# Fitting a nanobody to a YokE-like PH domain

How can a binder cover a site that mixes greasy and polar groups? Nonpolar side chains favor burial, while polar groups that lose their water need new hydrogen-bond partners. Here the site spans strands, loops and a helix of a YokE-like PH domain-containing protein from Chloroflexota, and the binder is a 116-residue nanobody.

Target sequence: MATSFAETLDQVIVLFQAAFSHPVILRREERPQVAILEMSGDYGLCQVHLREIWRADGSRKYAYYVLNQSNIIVGFDNAADPRALRLKYGKDFVLHRLELIPHYHTEDKSTIELTQEMDCAAFIAWLKNNLPYVSNSGE

Starting nanobody: QVQLQESGGGLVQPGGSLRLSCAASGDISHYVIAGWYRQSPGKQRELVATILGFGGPMHVYSVKGRFTISRENAKNAWYLQMNSLKPEDTGVYYCHALLVNLGASWGQGTQVTVSS

A model of the two together, with the target as the first chain:
């Protein structure tokens, strides 16, 4: 059976709320052709921001940011960034300029590299494996 | 993964100081995080100090005011200065570095023992 937008949104919200302290739903919209979720929360010294956009055609656009003091430490997203497209397609990247392409970047975007596609669970696992942090009480 | 080598651990009396060093293979200007964790007997590894955004705008954090983290790009190294040491600071100290696509790298650990 296909998972509805409402079920998909709720699953991500539950994962986010379990993983991060002080979770906030910044945006939740549900329409027949699109669902949108934005959340923020705390992870040790850092803040995390999640954006998910699901479309009825099965496509998904995402952005997961790890921040400290409003500065991006690392961002994972699949936006059609020309620099990420050039890494994959070289000079032919203009033929693909609307293609969603998984990548990460730093705040100044001087570092950008291709990644595998991520979802919320993968992002949480990546954080915990690579930036272990003993959180304060109240998590 | 890059290779990390700690040095500077040892036995010290309460109130003493130690300076830990971490030397990394290769250029550290592309790291996003570099730091220090410690593990006391029977406890999980915990963060001590970190530099976030190591290759760009730098944000430094230390769990205790007695501990200061710094970096030296020319030597591909970062340091933990520990002052006014207490017996509770006893443990194995690990350096930690993160390159996003390679994942976290950990040193082998250096023992710090604070005892009279």
């Amino acid at each position: 059976m296909a998972t509805s937008f409402a079920e998909t949104l709720d699953q991500v919200i539950v994962l986010f709320q379990a993983a991060f302290s002080h979770p906030v739903i910044l945006r939740r919209e549900e329409r027949p052709q699109v669902a949108i979720l934005e959340m923020s929360g705390d992870y040790g010294l850092c803040q995390v921001h999640l954006r998910e956009i699901w479309r009825a055609d099965g496509s998904r656009k995402y952005a997961y940011y790890v921040l400290n003091q409003s500065n991006i430490i690392v961002g994972f997203d699949n936006a059609a960034d020309p620099r990420a497209l050039r890494l994959k397609y070289g000079k032919d990247f203009v033929l693909h300029r609307l293609e969603l392409i998984p990548h990460y970047h730093t705040e100044d975007k001087s570092t950008i590299e291709l990644t595998q596609e991520m979802d919320c669970a993968a992002f949480i696992a990546w954080l915990k494996n690579n930036l272990p942090y003993v959180s304060n009480s109240g998590e | 993964q890059v290779q990390l080598q700690e040095s500077g651990g040892g036995l010290v009396q309460p109130g003493g100081s130690l300076r830990l060093s971490c030397a990394a293979s290769g250029d550290i200007s592309h790291y996003v995080i570099a730091g220090w964790y410690r593990q006391s007997p029977g406890k999980q590894r915990e963060l001590v100090a970190t530099i976030l955004g190591f290759g760009g705008p730098m944000h430094v954090y230390s769990v205790k005011g007695r501990f200061t983290i710094s970096r030296e790009n020319a030597k591909n190294a970062w340091y933990l200065q520990m002052n006014s040491l207490k017996p509770e600071d006893t443990g194995v100290y690990y350096c930690h570095a993160l390159l996003v696509n390679l994942g976290a790298s950990w040193g082998q650990g250096t023992q710090v023992t604070v005892s009279s």

Every structure and binding outcome here comes from computation rather than experiment. Each mutant is compared with the template, the best design so far. Replacements are always in the binder, and numbering is sequential along each chain rather than following an antibody scheme.

## p.Gly53Val + p.Asn101His

Problem: Is the binder improved by p.Gly53Val + p.Asn101His?

Solution: It appears not; predicted binding worsens. In the template, Gly53 in CDR2 grazes target Ile73, while Asn101 in CDR3 rests against target Tyr104 and hydrogen-bonds to target Glu113. The mutant cannot be placed reliably, and neither replacement can be singled out.

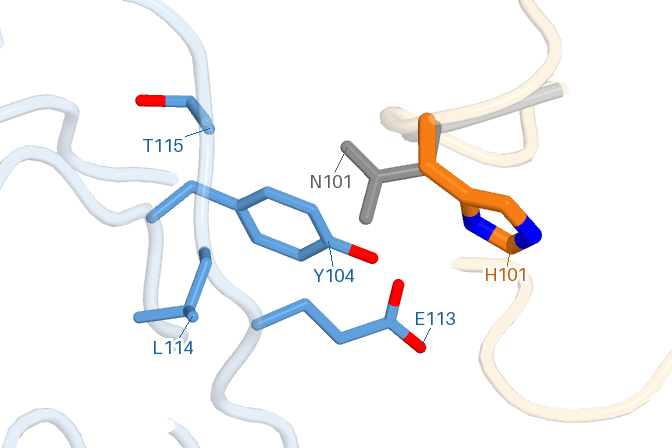
p.Asn101His near target Tyr104 and Glu113, with the old side chain gray, the new one orange and target residues blue. The close-ups each come from a single predicted structure, whose polar contacts are dashed; the description keeps to bonds found in a majority of the models.

## p.Leu98Asp

Problem: Is the p.Leu98Asp mutant a stronger binder?

Solution: No, it is predicted to be far weaker. Leu98 in CDR3 lies against Trp126 and Asn130 of the target helix. No dependable pose emerges with aspartate, plausibly because burying a charge in place of leucine is costly.

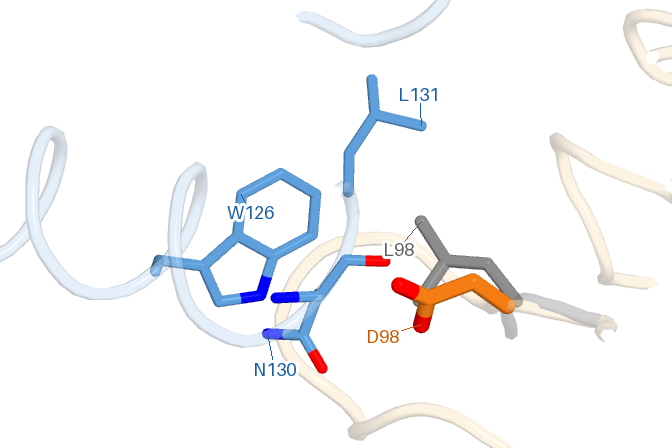
p.Leu98Asp overlaid on the template's pose, near target Trp126, Asn130 and Leu131.

## p.Val32Phe + p.Pro57Asn

Problem: Does p.Val32Phe + p.Pro57Asn make the association less stable?

Solution: Yes, the modelled association is much less stable. Val32 in CDR1 brushes target Ile73 and Thr106, and Pro57 in CDR2 meets target Glu107. Phenylalanine may crowd the strands, or losing proline may loosen the loop, but the mutant's placement is too uncertain to tell.

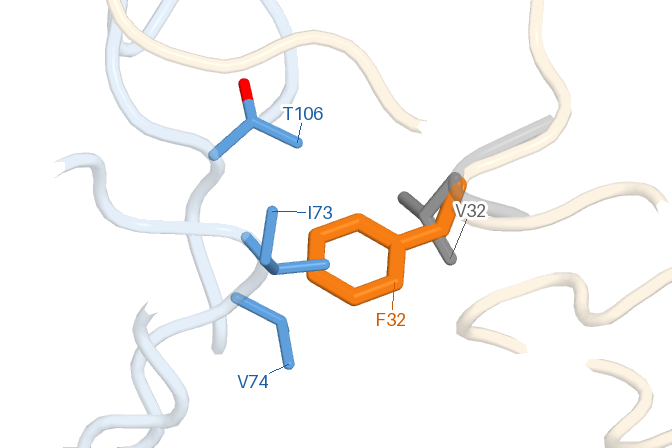
p.Val32Phe overlaid near target Ile73, Val74 and Thr106.

## p.Leu52Phe + p.Leu98Tyr + p.Gly103Asn

Problem: Would p.Leu52Phe + p.Leu98Tyr + p.Gly103Asn strengthen the binder's grip?

Solution: No, the predicted grip weakens greatly. Leu52 in CDR2 contacts target Asn68 and Ile73, and Gly103 in CDR3 skims target Asn130. Tyrosine may be too large for Leu98's place against the target helix, though three replacements and no trustworthy pose leave the cause open.

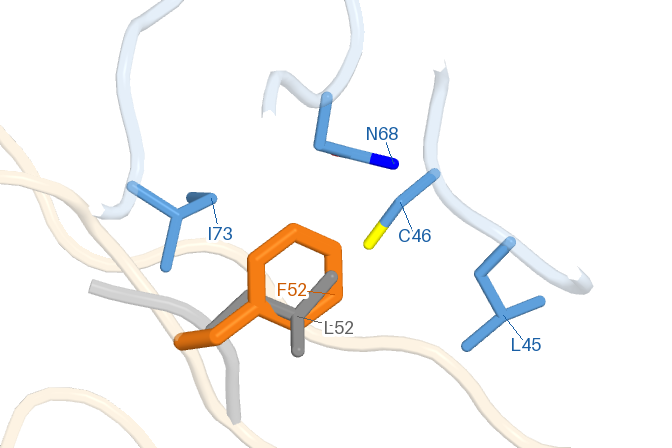
p.Leu52Phe overlaid near target Cys46, Asn68 and Ile73.

## p.Asn101Ser + p.Ala104Gly

Problem: Does p.Asn101Ser + p.Ala104Gly improve the binder?

Solution: It appears not; computed binding worsens. Ala104 in CDR3 sits against target Asn130 and hydrogen-bonds to it through the backbone. Glycine may loosen this segment, and serine may fall short of target Glu113, but the mutant gives no reliable pose to check.

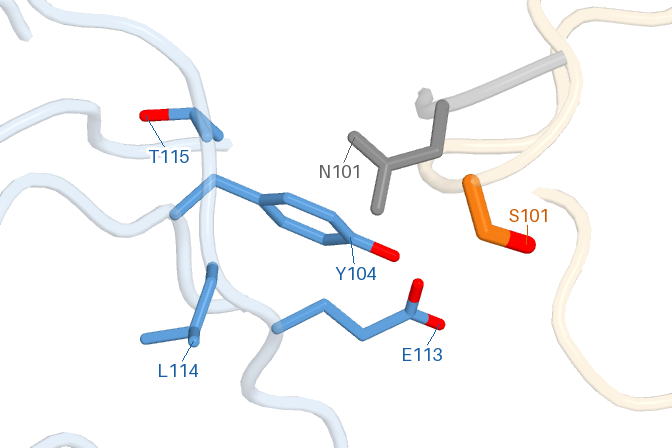
p.Asn101Ser overlaid near target Tyr104 and Glu113.

## p.Val100Lys

Problem: Is the p.Val100Lys mutant a stronger binder?

Solution: Yes, it is predicted to be far stronger, and it becomes the template. Val100 in CDR3 touches the target's aromatic Phe76, Tyr104 and Trp126. Lys100 instead forms a salt bridge with target Glu107 and a backbone hydrogen bond to target Tyr104. The pose shifts, bringing binder Phe54 against target Glu107 and binder Met58 against target Leu45, while binder Leu102 covers the aromatic patch. The gain probably reflects both charge pairing and this reseating.

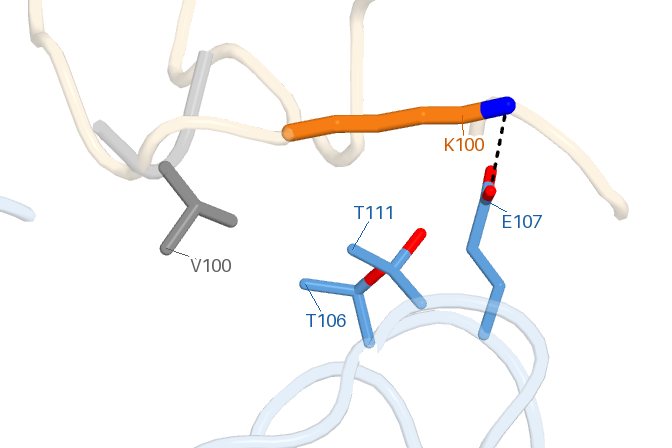
p.Val100Lys near target Thr106, Glu107 and Thr111, with the old binder overlaid on the new pose.

## p.Leu98Phe

Problem: Does p.Leu98Phe destabilize the association?

Solution: Yes, predicted stability falls sharply. Leu98 now nestles against target Trp126 and Leu131, and the mutant finds no convincing pose. Phenylalanine is also nonpolar, which suggests that size and shape matter here.

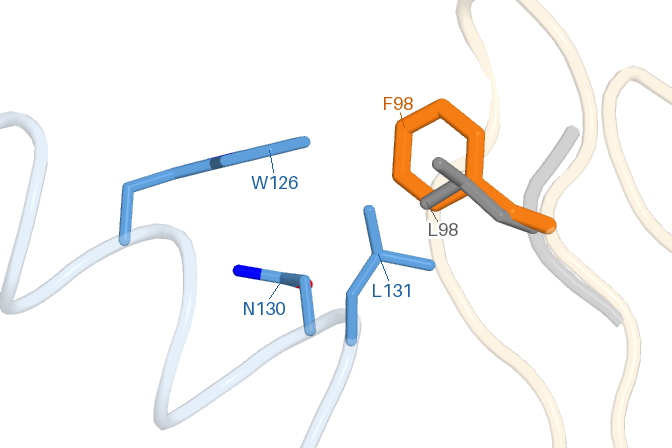
p.Leu98Phe overlaid near target Trp126, Asn130 and Leu131.

## p.Ile33Asn

Problem: Would p.Ile33Asn tighten the grip?

Solution: No, the modelled grip is much weaker. Ile33 in CDR1 spans target Ile73 and Leu131. The mutant's placement is uncertain, but an amide is probably a poor partner for these hydrocarbon side chains.

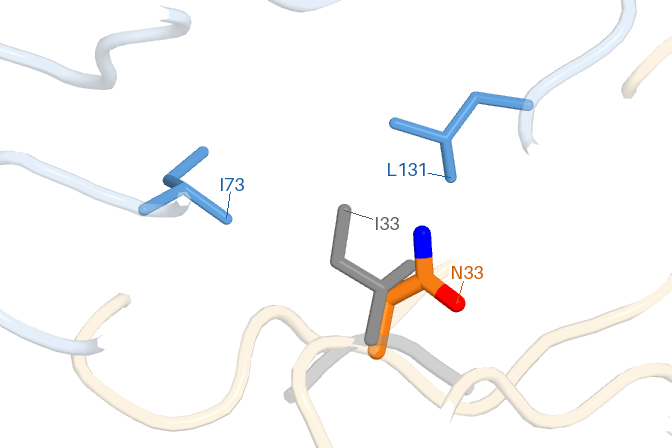
p.Ile33Asn overlaid near target Ile73 and Leu131.

## p.Ala104Gly

Problem: Is the binder improved by p.Ala104Gly alone?

Solution: It appears not; predicted binding is far worse. Ala104 only grazes target Asn130 in this template, and glycine keeps no lasting contact. Binder Ile33 also loses target Ile73 and Leu131, so a more flexible CDR3 may unsettle packing elsewhere.

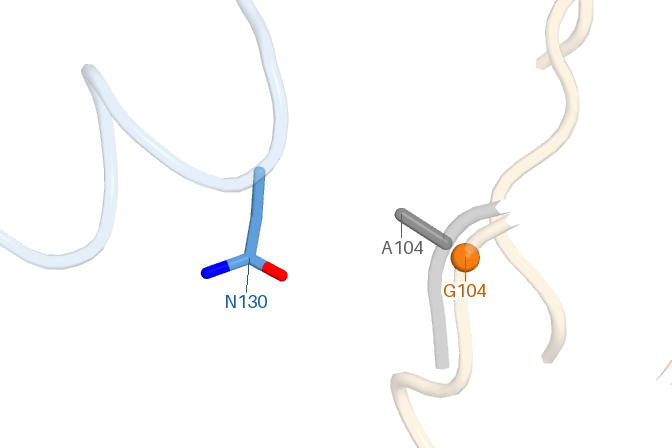
p.Ala104Gly beside target Asn130.

## p.Leu52Gln + p.Phe54Tyr + p.Asn101Asp

Problem: Does p.Leu52Gln + p.Phe54Tyr + p.Asn101Asp give a stronger binder?

Solution: No, it is expected to be much weaker. Gln52 only skims target Asn68 and Ile73, Tyr54 loses target Glu107, and position 101 remains at the edge of target Tyr104. The pose shifts, taking binder Leu47 and Met58 off target Leu45 as binder Tyr61 moves onto it. Poorer CDR2 packing is a plausible cause.

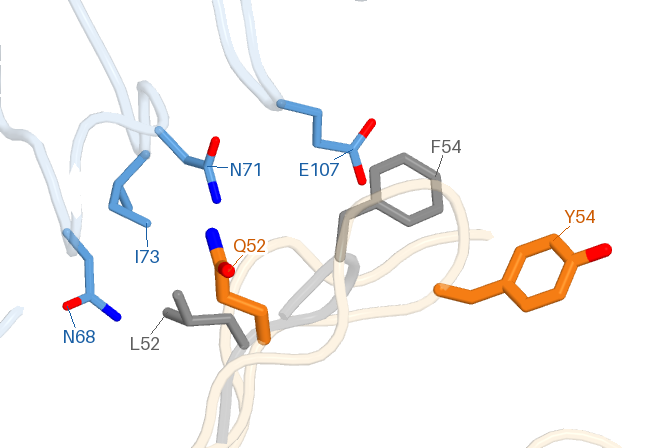
p.Leu52Gln + p.Phe54Tyr near target Asn68, Ile73 and Glu107.

## p.Tyr31Asn + p.Thr50Ile + p.Leu98Tyr

Problem: Does p.Tyr31Asn + p.Thr50Ile + p.Leu98Tyr make the complex less stable?

Solution: Yes, computed stability drops steeply, and no credible pose remains. Tyr31 in CDR1 and Thr50 in CDR2 make only glancing contact with target Glu107 and Leu45, respectively. The ring at 98 is a suspect, given the phenylalanine result, but its effect is not isolated.

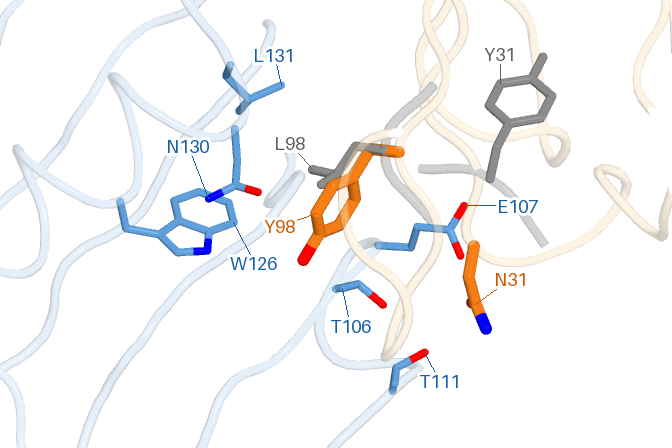
p.Leu98Tyr + p.Tyr31Asn overlaid near target Glu107, Trp126 and Leu131.

## p.Leu98Tyr + p.Lys100Val + p.Leu102Pro

Problem: Would p.Leu98Tyr + p.Lys100Val + p.Leu102Pro strengthen the grip?

Solution: No, the predicted grip is far weaker. These replacements enlarge position 98, remove the charge paired with target Glu107, and put proline where leucine covers target Phe76, Tyr104 and Trp126. Any could hurt, and the mutant cannot be positioned with confidence.

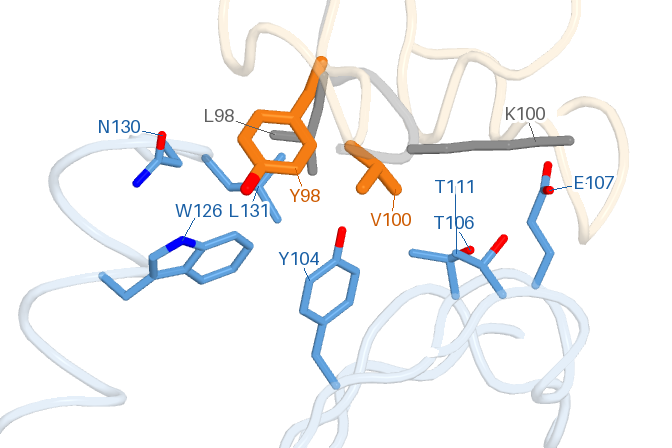
p.Lys100Val + p.Leu98Tyr overlaid near target Tyr104, Glu107 and Trp126.

## p.Leu52Phe + p.Met58Lys + p.Asn101Thr

Problem: Is the binder improved by p.Leu52Phe + p.Met58Lys + p.Asn101Thr?

Solution: It appears so; predicted binding improves, and all three replacements enter the template. Phe52 keeps target Asn68 and Ile73 and also reaches target Cys46. Lys58 in CDR2 stays against target Leu45 and hydrogen-bonds to target Asn68, a pairing suited to its hydrocarbon stem and polar tip. Thr101 only brushes target Tyr104, as asparagine does. The new contacts point to CDR2 without dividing the credit.

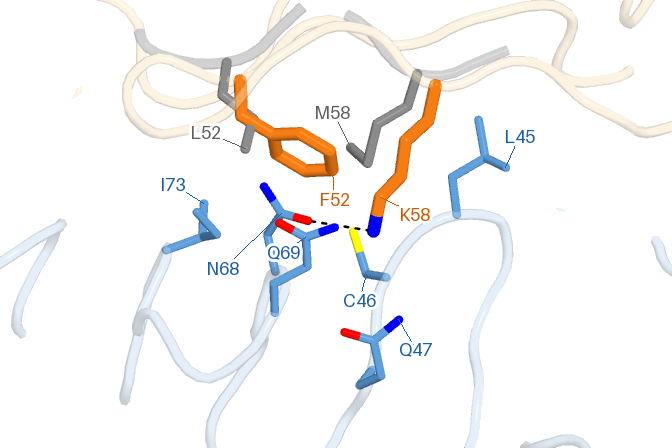
p.Met58Lys + p.Leu52Phe near target Leu45, Cys46, Asn68 and Ile73.

## p.Ile33Leu + p.Ala104Gly

Problem: Is the p.Ile33Leu + p.Ala104Gly mutant a stronger binder?

Solution: No, it is modelled as weaker. Leu33 keeps target Leu131 but loses target Ile73, and Gly104 merely grazes target Asn130, against which alanine now rests. Binder Val60 also leaves target Leu45. Altered branching and a missing methyl group may both contribute.

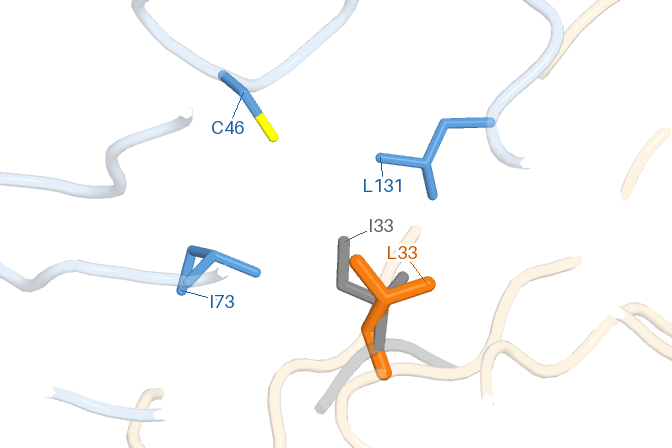
p.Ile33Leu near target Cys46, Ile73 and Leu131.

## p.Val32Leu + p.Phe54Ser + p.Leu99Pro

Problem: Does p.Val32Leu + p.Phe54Ser + p.Leu99Pro make the association less stable?

Solution: No, it is predicted to become more stable, and this mutant is the new template. Leu32 retains valine's contacts with target Ile73 and Thr106. Ser54 trades packing against target Glu107 and Asp108 for a hydrogen bond to that glutamate. Position 99 has no lasting target contact before or after, but proline may stiffen CDR3, where Ala104 regains its backbone hydrogen bond to target Asn130. The individual contributions are unknown.

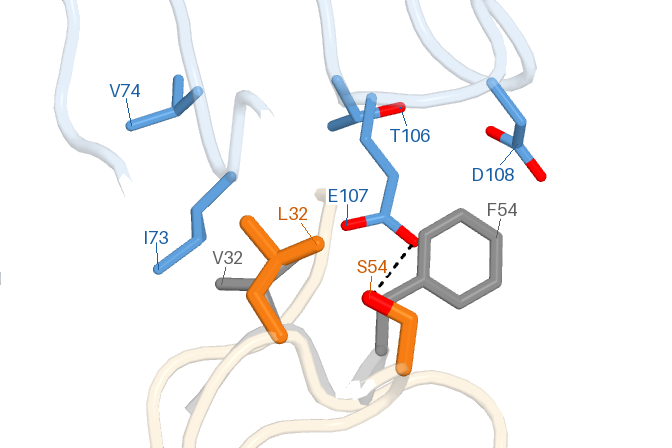
p.Val32Leu + p.Phe54Ser near target Ile73, Thr106, Glu107 and Asp108.

## p.Leu32Gln

Problem: Would p.Leu32Gln strengthen the hold on the target?

Solution: No, the computed hold weakens. Gln32 keeps target Thr106 but loses target Ile73. Binder Leu98 also parts from target Asn130 and Leu131, and binder Leu102 from target Val74. A new backbone hydrogen bond from that leucine to target Glu113 apparently does not repay the lost packing.

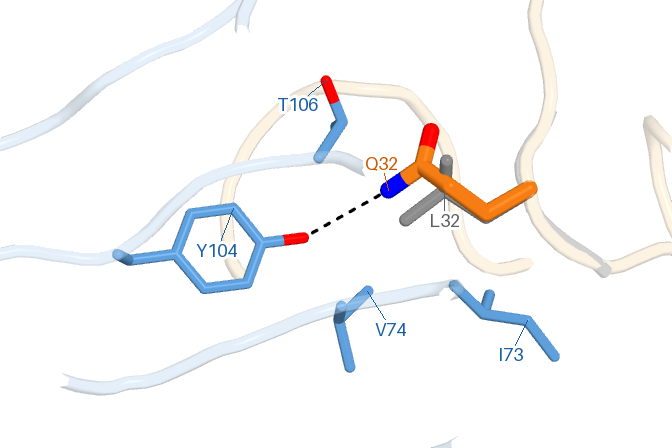
p.Leu32Gln near target Ile73, Val74 and Thr106.

## p.Thr101Ser

Problem: Is the binder improved by p.Thr101Ser?

Solution: It appears not; predicted binding is about the same, and the template keeps threonine. Both residues only skim target Tyr104, so the methyl group seems to matter little.

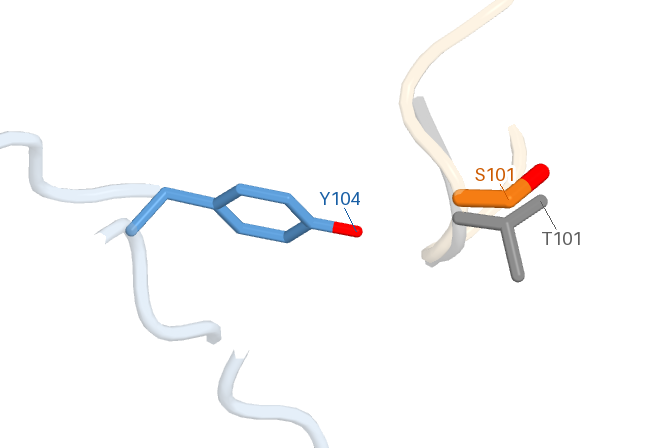
p.Thr101Ser beside target Tyr104.

## p.Gly56Asp + p.Gly103Lys

Problem: Is the p.Gly56Asp + p.Gly103Lys mutant a stronger binder?

Solution: Yes, it is predicted to be stronger, and both replacements are kept. Gly56 in CDR2 has no regular partner, whereas Asp56 hydrogen-bonds to target Asn68, whose amide suits a carboxylate. Lys103, like glycine, hardly meets target Asn130. Binder Lys100 gains contact with target Thr111, and binder Leu102 a backbone hydrogen bond to target Trp126, while binder Ser54 and Lys58 lose their hydrogen bonds to the target. These exchanges do not reveal which replacement helps.

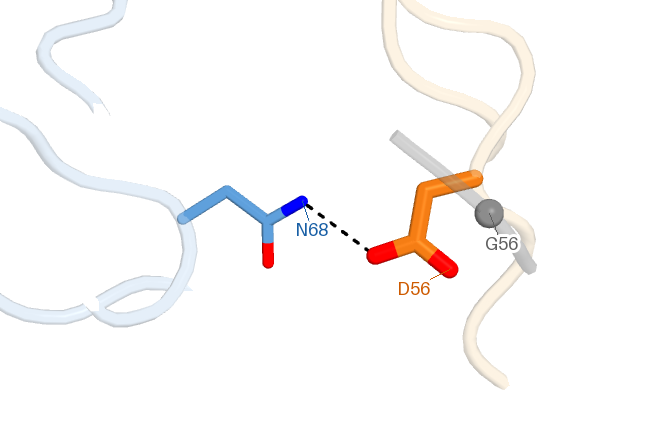
p.Gly56Asp beside target Asn68.

## The resulting design

This last mutant is the best overall, with a confidently modelled interface and far better predicted binding than the start. It carries p.Val32Leu + p.Leu52Phe + p.Phe54Ser + p.Gly56Asp + p.Met58Lys + p.Leu99Pro + p.Val100Lys + p.Asn101Thr + p.Gly103Lys.

Final sequence: QVQLQESGGGLVQPGGSLRLSCAASGDISHYLIAGWYRQSPGKQRELVATIFGSGDPKHVYSVKGRFTISRENAKNAWYLQMNSLKPEDTGVYYCHALPKTLKASWGQGTQVTVSS

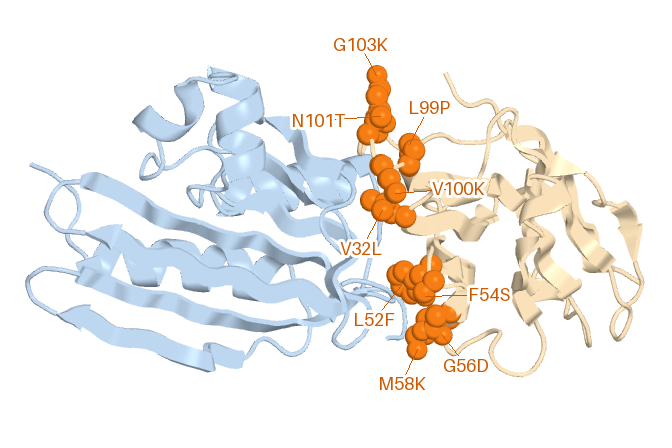
The whole final complex, with the target pale blue, the binder pale orange and side chains that differ from the start as orange spheres.

## What does this target want from a binder?

The predictions favor a closely fitted nonpolar center: binder Leu98 against target Trp126 and Leu131, binder Ile33 across target Ile73 and Leu131, binder Leu32 and Phe52 around target Ile73, and binder Leu102 over the aromatic patch. Framework Tyr37 and Trp106 meet target Pro132, and binder His96 hydrogen-bonds to the backbone of target Asn130, though no mutant tests these three.

Around that center, they favor lysine at binder position 100, the clearest single gain. It first pairs with target Glu107, but in the final model it meets target Tyr104, Ser110 and Thr111. A hydrogen-bond partner for target Asn68, binder Lys58 or Asp56, accompanies two further gains, always alongside other replacements. Binder position 101 accepts threonine or serine.

The predictions disfavor aspartate or aromatic rings at binder position 98, polar amides at 32, 33 and possibly 52, and glycine in place of Ala104.